Mutating a minibinder against the methyltransferase tdiE

The target is the methyltransferase tdiE from Colletotrichum.

Target sequence: MEGSFANPAAIIRKAYKALEPGGWFEAGGFVLPLGCDDGTLVEGSPLRQWQELMVEAGNKIGRSIESPAKYTKAMEDAGFVDITVKKYIWPLNSWPKDQKLKEIGKWHNVNLNLGLEALSLALFTRALDWTQEEVLALCAGVRNDLKNKNTHAYWNVQVTYARRPETATDEDADSTPAIL

Starting binder sequence: DRRRRLLEQLRELVELFRELKRAVRKVPPYEDDDGKDDREDAIEFRFLLRMLRFILRLLLEALADI

Predicted structure:
Amino acid sequence: MEGSFANPAAIIRKAYKALEPGGWFEAGGFVLPLGCDDGTLVEGSPLRQWQELMVEAGNKIGRSIESPAKYTKAMEDAGFVDITVKKYIWPLNSWPKDQKLKEIGKWHNVNLNLGLEALSLALFTRALDWTQEEVLALCAGVRNDLKNKNTHAYWNVQVTYARRPETATDEDADSTPAIL
Amino acid sequence: DRRRRLLEQLRELVELFRELKRAVRKVPPYEDDDGKDDREDAIEFRFLLRMLRFILRLLLEALADI
């Protein structure tokens, strides 16, 4: 688990020093909660419950949702330039009619199904004191919701990238690459 | 059992990882942006690849615990 670090600013400063001048750094994350524009992600569904538990567990272990302003500020303070925020929509399955969204939804659905139990066990038993049996029962319901193309749910995804400026002599240069 | 499921999930994930890694290597760098849609796709694919690497790590850690 990458998550021994609770301080994004410290990670970003470390990445800056590890890059060669002109090098790029890139960080991405999910923006919670799940989005749904038409009410098909109903209250009380296993998927909605799961997402709410993910937020609760993350808060208890000191991991919060990253925001563009939070990353942007930290990158500016570290000395990064050309800071850019890109936003994407990741459907939880292939429910969209748009072919690009449908394709990313297919990949995202496979990824979610592969990681669902391991991620949920790691977080819910440690942070929320759930039993393994409780977690697996919830995951069974979540798997059914992930198959349901009538649930028009999605994550908002943000990727922020920035560049260490080209320099002559005044900046600390570190030839060791770092990617987070 | 749980071990068998984890090993099967790991095998499936490794196959997906190899496929996506090959696709990502074909895209241009940040600074050469003649095709903005291709650049946007590359950024999105790299994040997907990082998520697959994260899931791989989770599966390996879970397997080590049993």
């Amino acid at each position: 688990m990458e998550g021994s670090f609770a301080n994004p600013a410290a990670i970003i400063r470390k990445a800056y020093k590890a890059l060669e001048p002109g090098g790029w750094f890139e960080a991405g994350g999910f923006v919670l909660p799940l989005g749904c524009d038409d009410g098909t992600l109903v209250e009380g569904s296993p998927l909605r419950q799961w997402q709410e538990l993910m937020v609760e567990a993350g808060n208890k272990i000191g991991r919060s949702i990253e925001s563009p302003a939070k990353y942007t500020k930290a990158m500016e303070d570290a000395g990064f330039v050309d800071i850019t925020v890109k936003k994407y929509i990741w459907p939880l399955n292939s429910w969209p009619k748009d072919q690009k969204l449908k394709e990313i939804g297919k990949w995202h659905n496979v990824n979610l199904n592969l990681g669902l139990e391991a991620l949920s066990l790691a977080l819910f038993t440690r942070a929320l004191d759930w039993t393994q049996e409780e977690v697996l029962a919830l995951c069974a319901g979540v798997r059914n919701d992930l198959k349901n193309k009538n649930t028009h749910a999605y994550w908002n995804v943000q990727v922020t990238y920035a560049r260490r400026p080209e320099t002559a002599t005044d900046e600390d240069a570190d030839s060791t690459p770092a990617i987070l | 059992d749980r071990r068998r499921r984890l090993l099967e999930q790991l095998r499936e994930l490794v196959e997906l990882f190899r496929e996506l890694k090959r696709a990502v290597r074909k895209v241009p760098p940040y600074e050469d942006d003649d095709g903005k849609d291709d650049r946007e796709d590359a950024i999105e694919f790299r994040f997907l690849l990082r998520m697959l690497r994260f899931i791989l790590r989770l599966l390996l850690e879970a397997l080590a615990d049993i």

All structures and binding effects here are model predictions, not experimental findings.

1. The first candidate changes the binder's L to G at position 20, L to F at 59 and E to I at 61. L20, in helix 1, rests on target W107; in helix 2, L59 grazes target L114 and A118, and E61 has no steady partner. With these installed, the binder is predicted to prove far inferior. No reliable pose emerges, though glycine plausibly costs both packing and helix stability. The starting design remains the current lead.

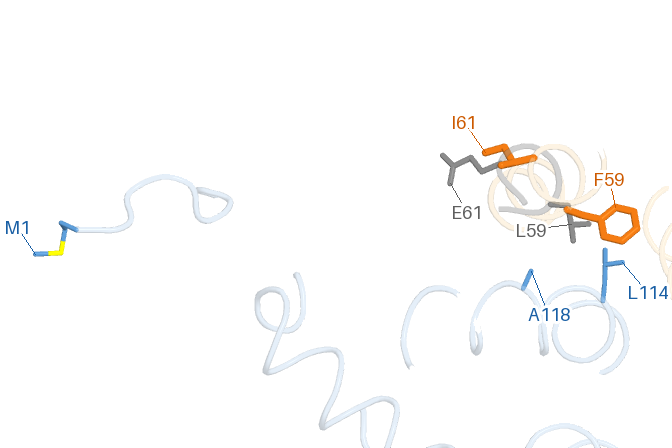
L to F at 59 and E to I at 61, with old side chains gray, new ones orange, and target M1, L114 and A118 blue. Only one of the repeated predictions is pictured each time, with dashes for its possible hydrogen bonds; only those that persist from model to model count as bonds in the text.

2. Helix 2 takes E to L at position 44 and I to L at 55. E44 lies against target Y88 and hydrogen-bonds to target W90; I55 covers target L114 and G115. Compared with the current lead, the pair is predicted to reduce affinity sharply. The pose is uncertain, but leucine cannot form that hydrogen bond, which may contribute.

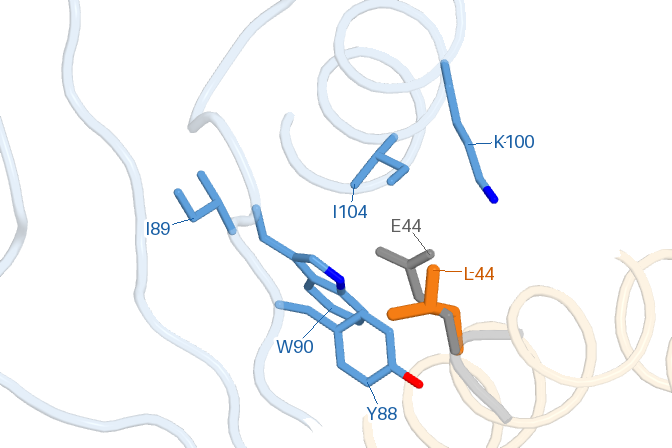
E to L at 44, with target Y88, W90 and I104.

3. Next come E to Q at position 44 and M to Q at 51. Both old residues touch target W90, and M51 also meets target F30. The pair is predicted to benefit binding and becomes the current lead. Q44 keeps the hydrogen bond, and Q51 still meets F30. A neutral amide may suit these aromatic surroundings better than a charge, but neither mutation is isolated.

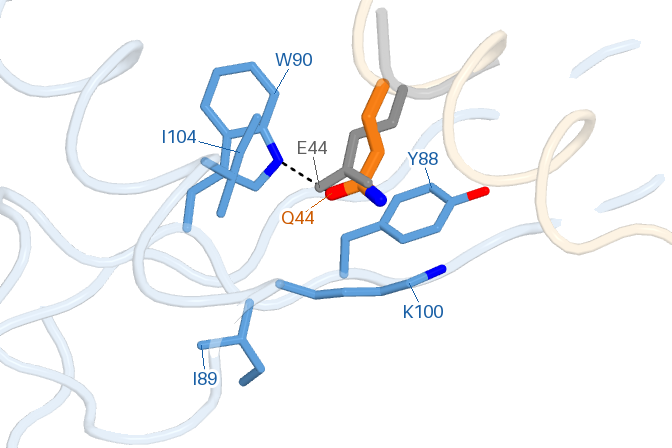
E to Q at 44, with target Y88, W90 and I104.

4. E to W at position 61 replaces a residue with no steady target contact. The resulting binder is expected to prove about equivalent, so the current lead stands. W61 reaches target A122 and R126, while binder D37 loses a salt bridge to target K100, perhaps offsetting the added packing.

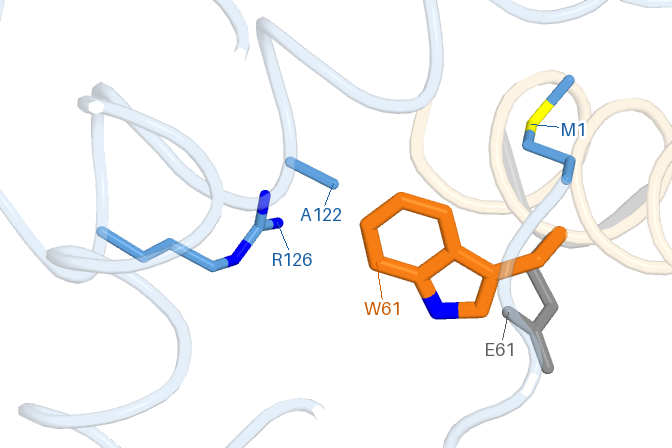
E to W at 61, with target M1, A122 and R126.

5. This candidate combines L to F at position 20, against target W107, with E to D at 40, which salt-bridges target K86 and hydrogen-bonds to target Y88. The mutations are predicted to roughly preserve affinity and are not kept. Both new residues retain these partners, suggesting some tolerance of size when the chemistry is conserved.

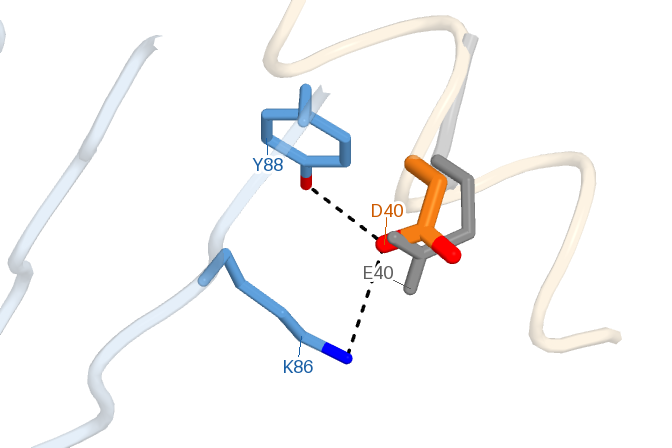
E to D at 40, with target K86 and Y88.

6. The mutations are F to S at position 17, F to W at 47 and L to A at 52. F17 has no steady partner, F47 nestles among target G28, G29, F30, W90, V157 and V159, and L52 touches target N111. Together they are predicted to benefit binding, and all join the current lead. W47 hydrogen-bonds to target E26 while keeping much of the packing, A52 only grazes N111, and S17 stays unengaged. The indole's combination of ring and donor may help, though the credit cannot be divided.

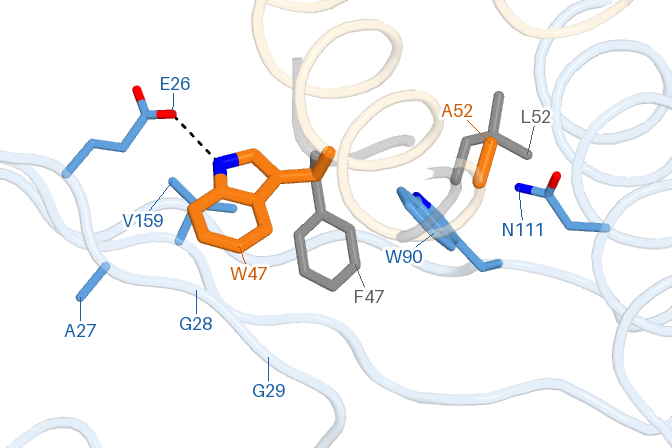
F to W at 47 and L to A at 52, with target E26, G28, W90, N111 and V159.

7. L to W at position 20, beside target W107, accompanies Y to M at 30 in the binder's loop. Y30 lies against target W24 and Y161 and hydrogen-bonds to target E26. With both installed, the binder is predicted to prove inferior. W20 still meets W107, but M30 merely brushes target K100, making the lost tyrosine anchor the likelier cause.

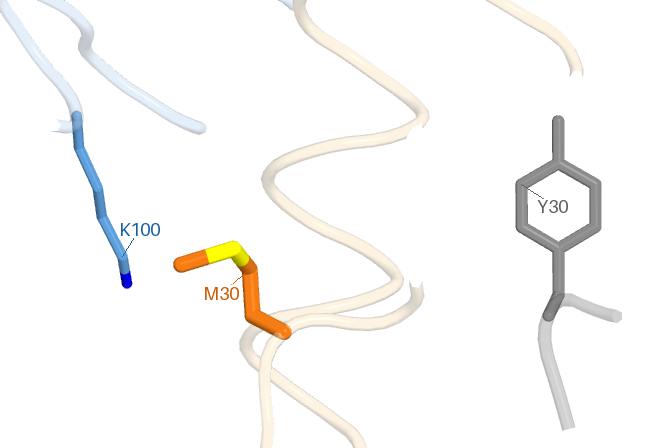
Y to M at 30, with target K100 and the old binder overlaid on the new pose.

8. Helix 2 takes A to V at position 52, I to L at 55 and L to R at 59. I55 sits on target N111 and G115, while the other two make only glancing contact. The set is predicted to reduce affinity greatly. All three new residues pack against the target, yet binder E40 loses its hydrogen bond to target Y88, and contacts with target I104 and H108 disappear. The altered shapes may disturb how the helix sits.

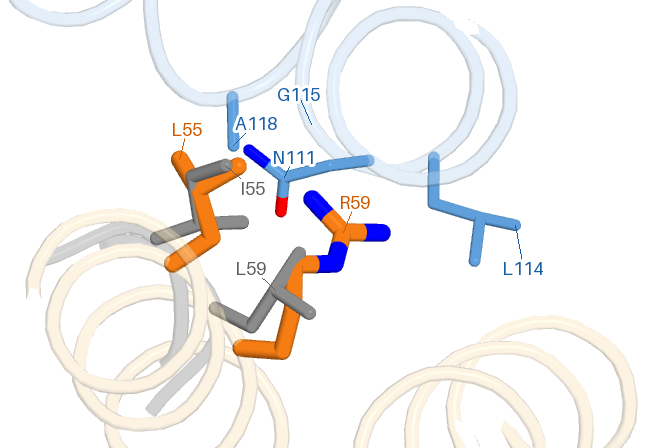
I to L at 55 and L to R at 59, with target N111, L114, G115 and A118.

9. L to G at position 16, which contacts target W107 and V110, comes with I to N at 55, on target N111 and G115. The pair is predicted to be detrimental to binding. N55 hydrogen-bonds to the backbone of N111, but G16 scarcely reaches W107. The new bond probably cannot repay the lost hydrophobic surface and a more flexible helix 1.

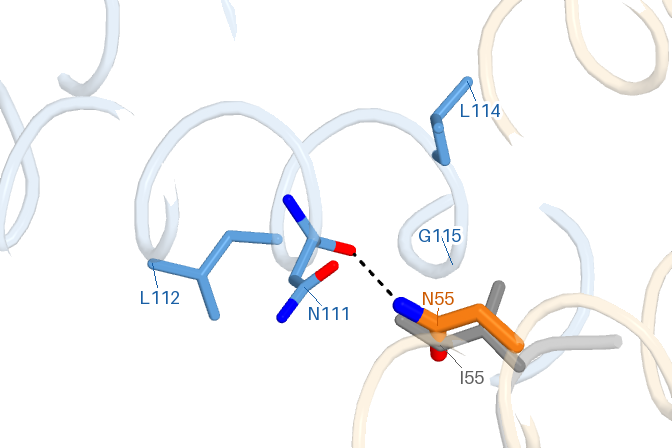
I to N at 55, with target N111, L112, L114 and G115.

10. This candidate changes E to R at position 31, which touches target W24, and D to E at 41, which skims target K100. The binder is expected to prove about equivalent, and neither is kept. R31 approaches target R163, and E41 approaches target E103. Both are like-charge pairings, perhaps softened by water.

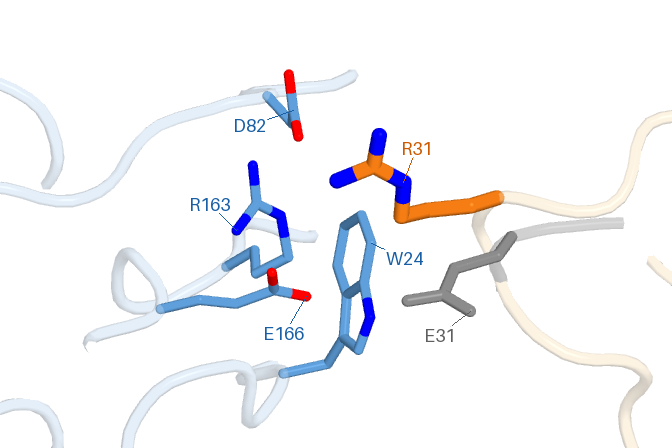
E to R at 31, with target W24 and R163.

11. D to R at position 65, near the end of helix 2, replaces the salt-bridge partner of target R126. It is predicted to leave affinity about the same, so the current lead stands. Two arginines now sit close together at no evident cost, suggesting that the bridge contributes little.

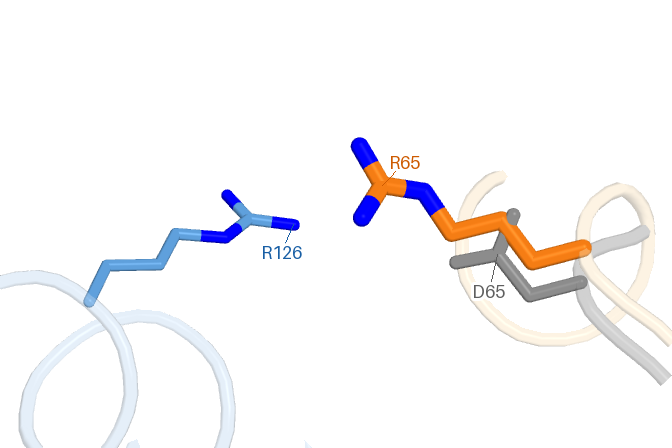
D to R at 65, with target R126.

12. The mutations are L to K at position 20, F to A at 45 and I to V at 55. L20 and F45 both contact target W107, and I55 covers target N111 and G115. The set is predicted to harm binding. K20 keeps W107 and salt-bridges target E103, V55 meets target L114 and G115, and A45 loses contact. Trimming hydrophobic side chains probably outweighs the new charge pair.

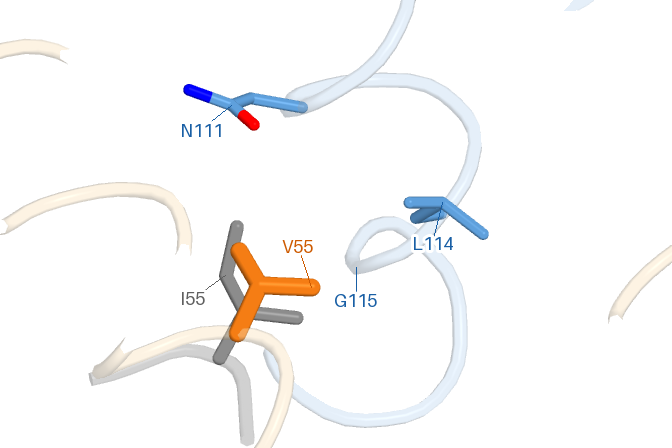
I to V at 55, with target N111, L114 and G115.

13. R to A at position 46 is paired with Q to M at 51. R46 salt-bridges target E26; Q51 touches target F30 and hydrogen-bonds to target N111. With both installed, the binder is predicted to prove about equivalent, leaving the current lead unchanged. A46 disengages, while M51 spreads over target F30, H108, N111 and L112. Broader packing may balance the lost polar bonds.

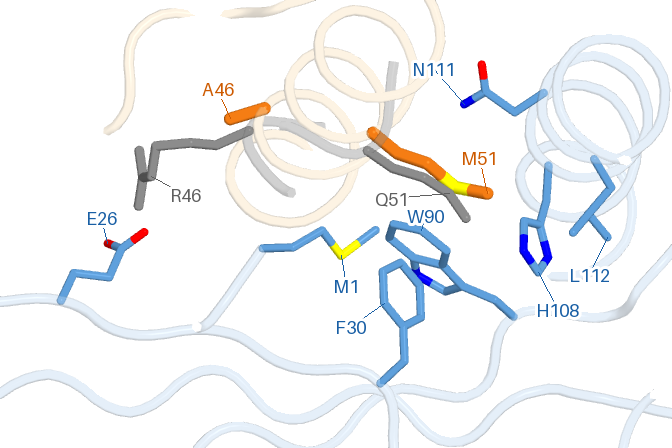
Q to M at 51 and R to A at 46, with target E26, F30, H108, N111 and L112.

14. L to Q at position 13, against target L114, comes with D to R at 65, the partner of target R126. The pair is predicted to enhance affinity and enters the current lead. Q13 keeps L114 and adds a hydrogen bond to target N111, while R65 again sits near R126. Because the mutation at 65 is neutral alone, Q13 probably supplies the gain.

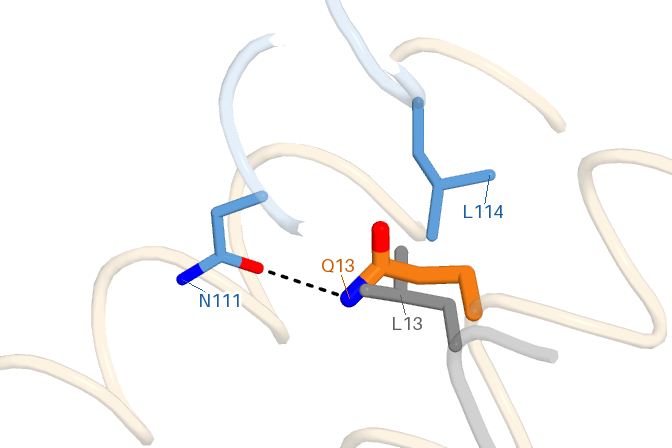
L to Q at 13, with target N111 and L114.

15. Next are Q to E at position 9, L to H at 20 and E to D at 31, where the old residues contact target L114, W107 and W24, respectively. The set is predicted to be severely detrimental to binding. The pose shifts, none of the new residues holds a steady contact, and binder Q13 loses its partners. Added polarity facing hydrophobic target residues may unseat helix 1.

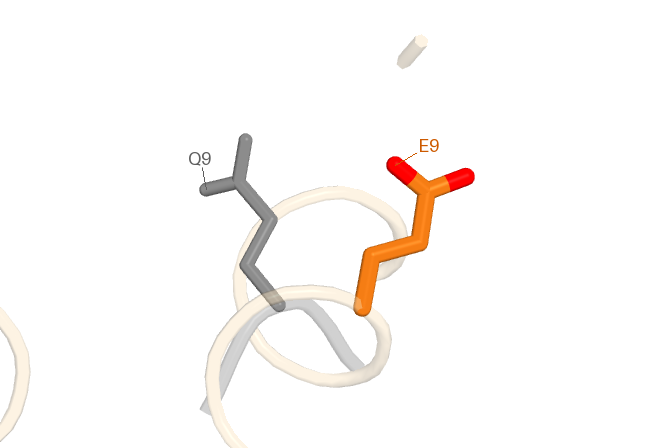
Q to E at 9, with the old binder overlaid on the new pose and no target residue near enough to draw.

16. V to Q at position 27 changes a loop residue without a steady partner. With it installed, the binder is predicted to prove superior and becomes the current lead. Q27 only brushes target E26, and binder K36 now lies near the like-charged target K86. These contacts do not explain the gain.

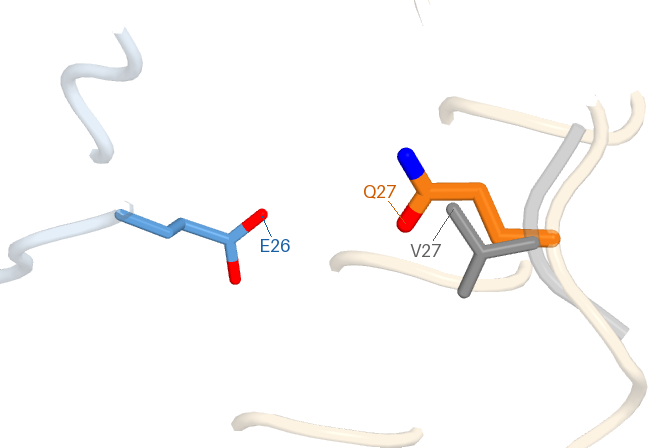
V to Q at 27, with target E26.

17. W to Q at position 47 replaces the ring that hydrogen-bonds to target E26 and covers target A27, G28, W90 and V159. Compared with the current lead, it is predicted to reduce affinity and is not kept. Q47 retains the hydrogen bond but loses A27 and G28, suggesting that the ring's broad surface matters.

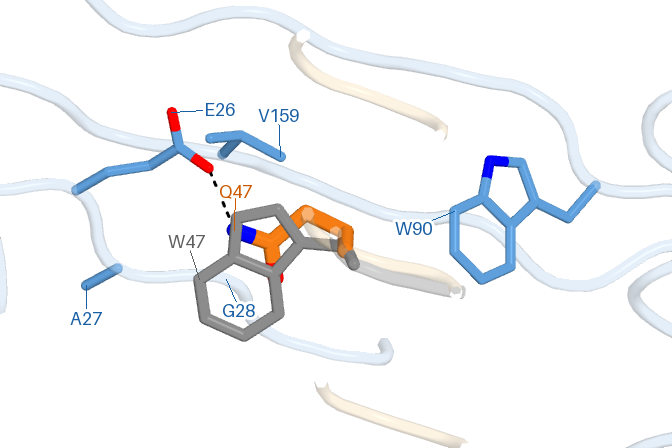
W to Q at 47, with target E26, A27, G28, W90 and V159.

The best design carries the mutations of candidates 3, 6, 14 and 16, and is predicted to bind far better than the start.

Final binder sequence: DRRRRLLEQLREQVELSRELKRAVRKQPPYEDDDGKDDREDAIQFRWLLRQARFILRLLLEALARI

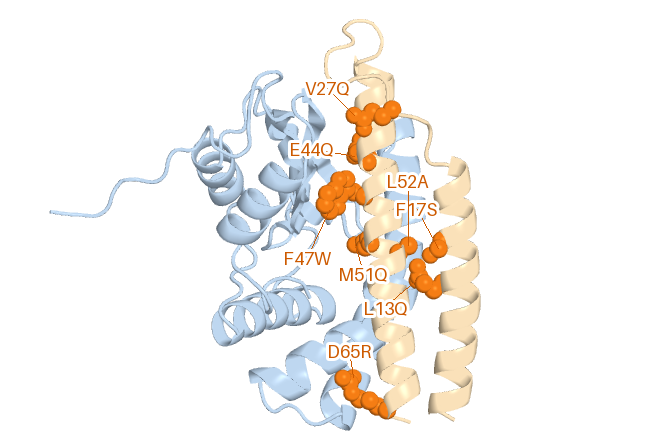
The final complex, with the target pale blue, the binder pale orange and side chains that differ from the start as orange spheres.

The predictions favor an aromatic anchor at binder position 47, ideally tryptophan, which lies on target A27, G28, W90 and V159 while bonding to target E26. They also favor neutral side chains that both pack and hydrogen-bond: glutamine at 44 for target W90, glutamine at 13 for target N111, and tyrosine at 30 for target W24, Y161 and E26. Position 51 appears to accept glutamine or methionine, and glutamine at 27 helps for unclear reasons.

The favored designs keep hydrophobic residues at binder positions 16, 20 and 45 around target W107, and isoleucine at 55. Every candidate that replaces I55 fares worse, though always alongside other mutations. With the same caveat, the predictions argue against glycine in helix 1 and against trading hydrophobic contacts for small or charged residues. Charge at 65 and extra bulk at 61 make little predicted difference.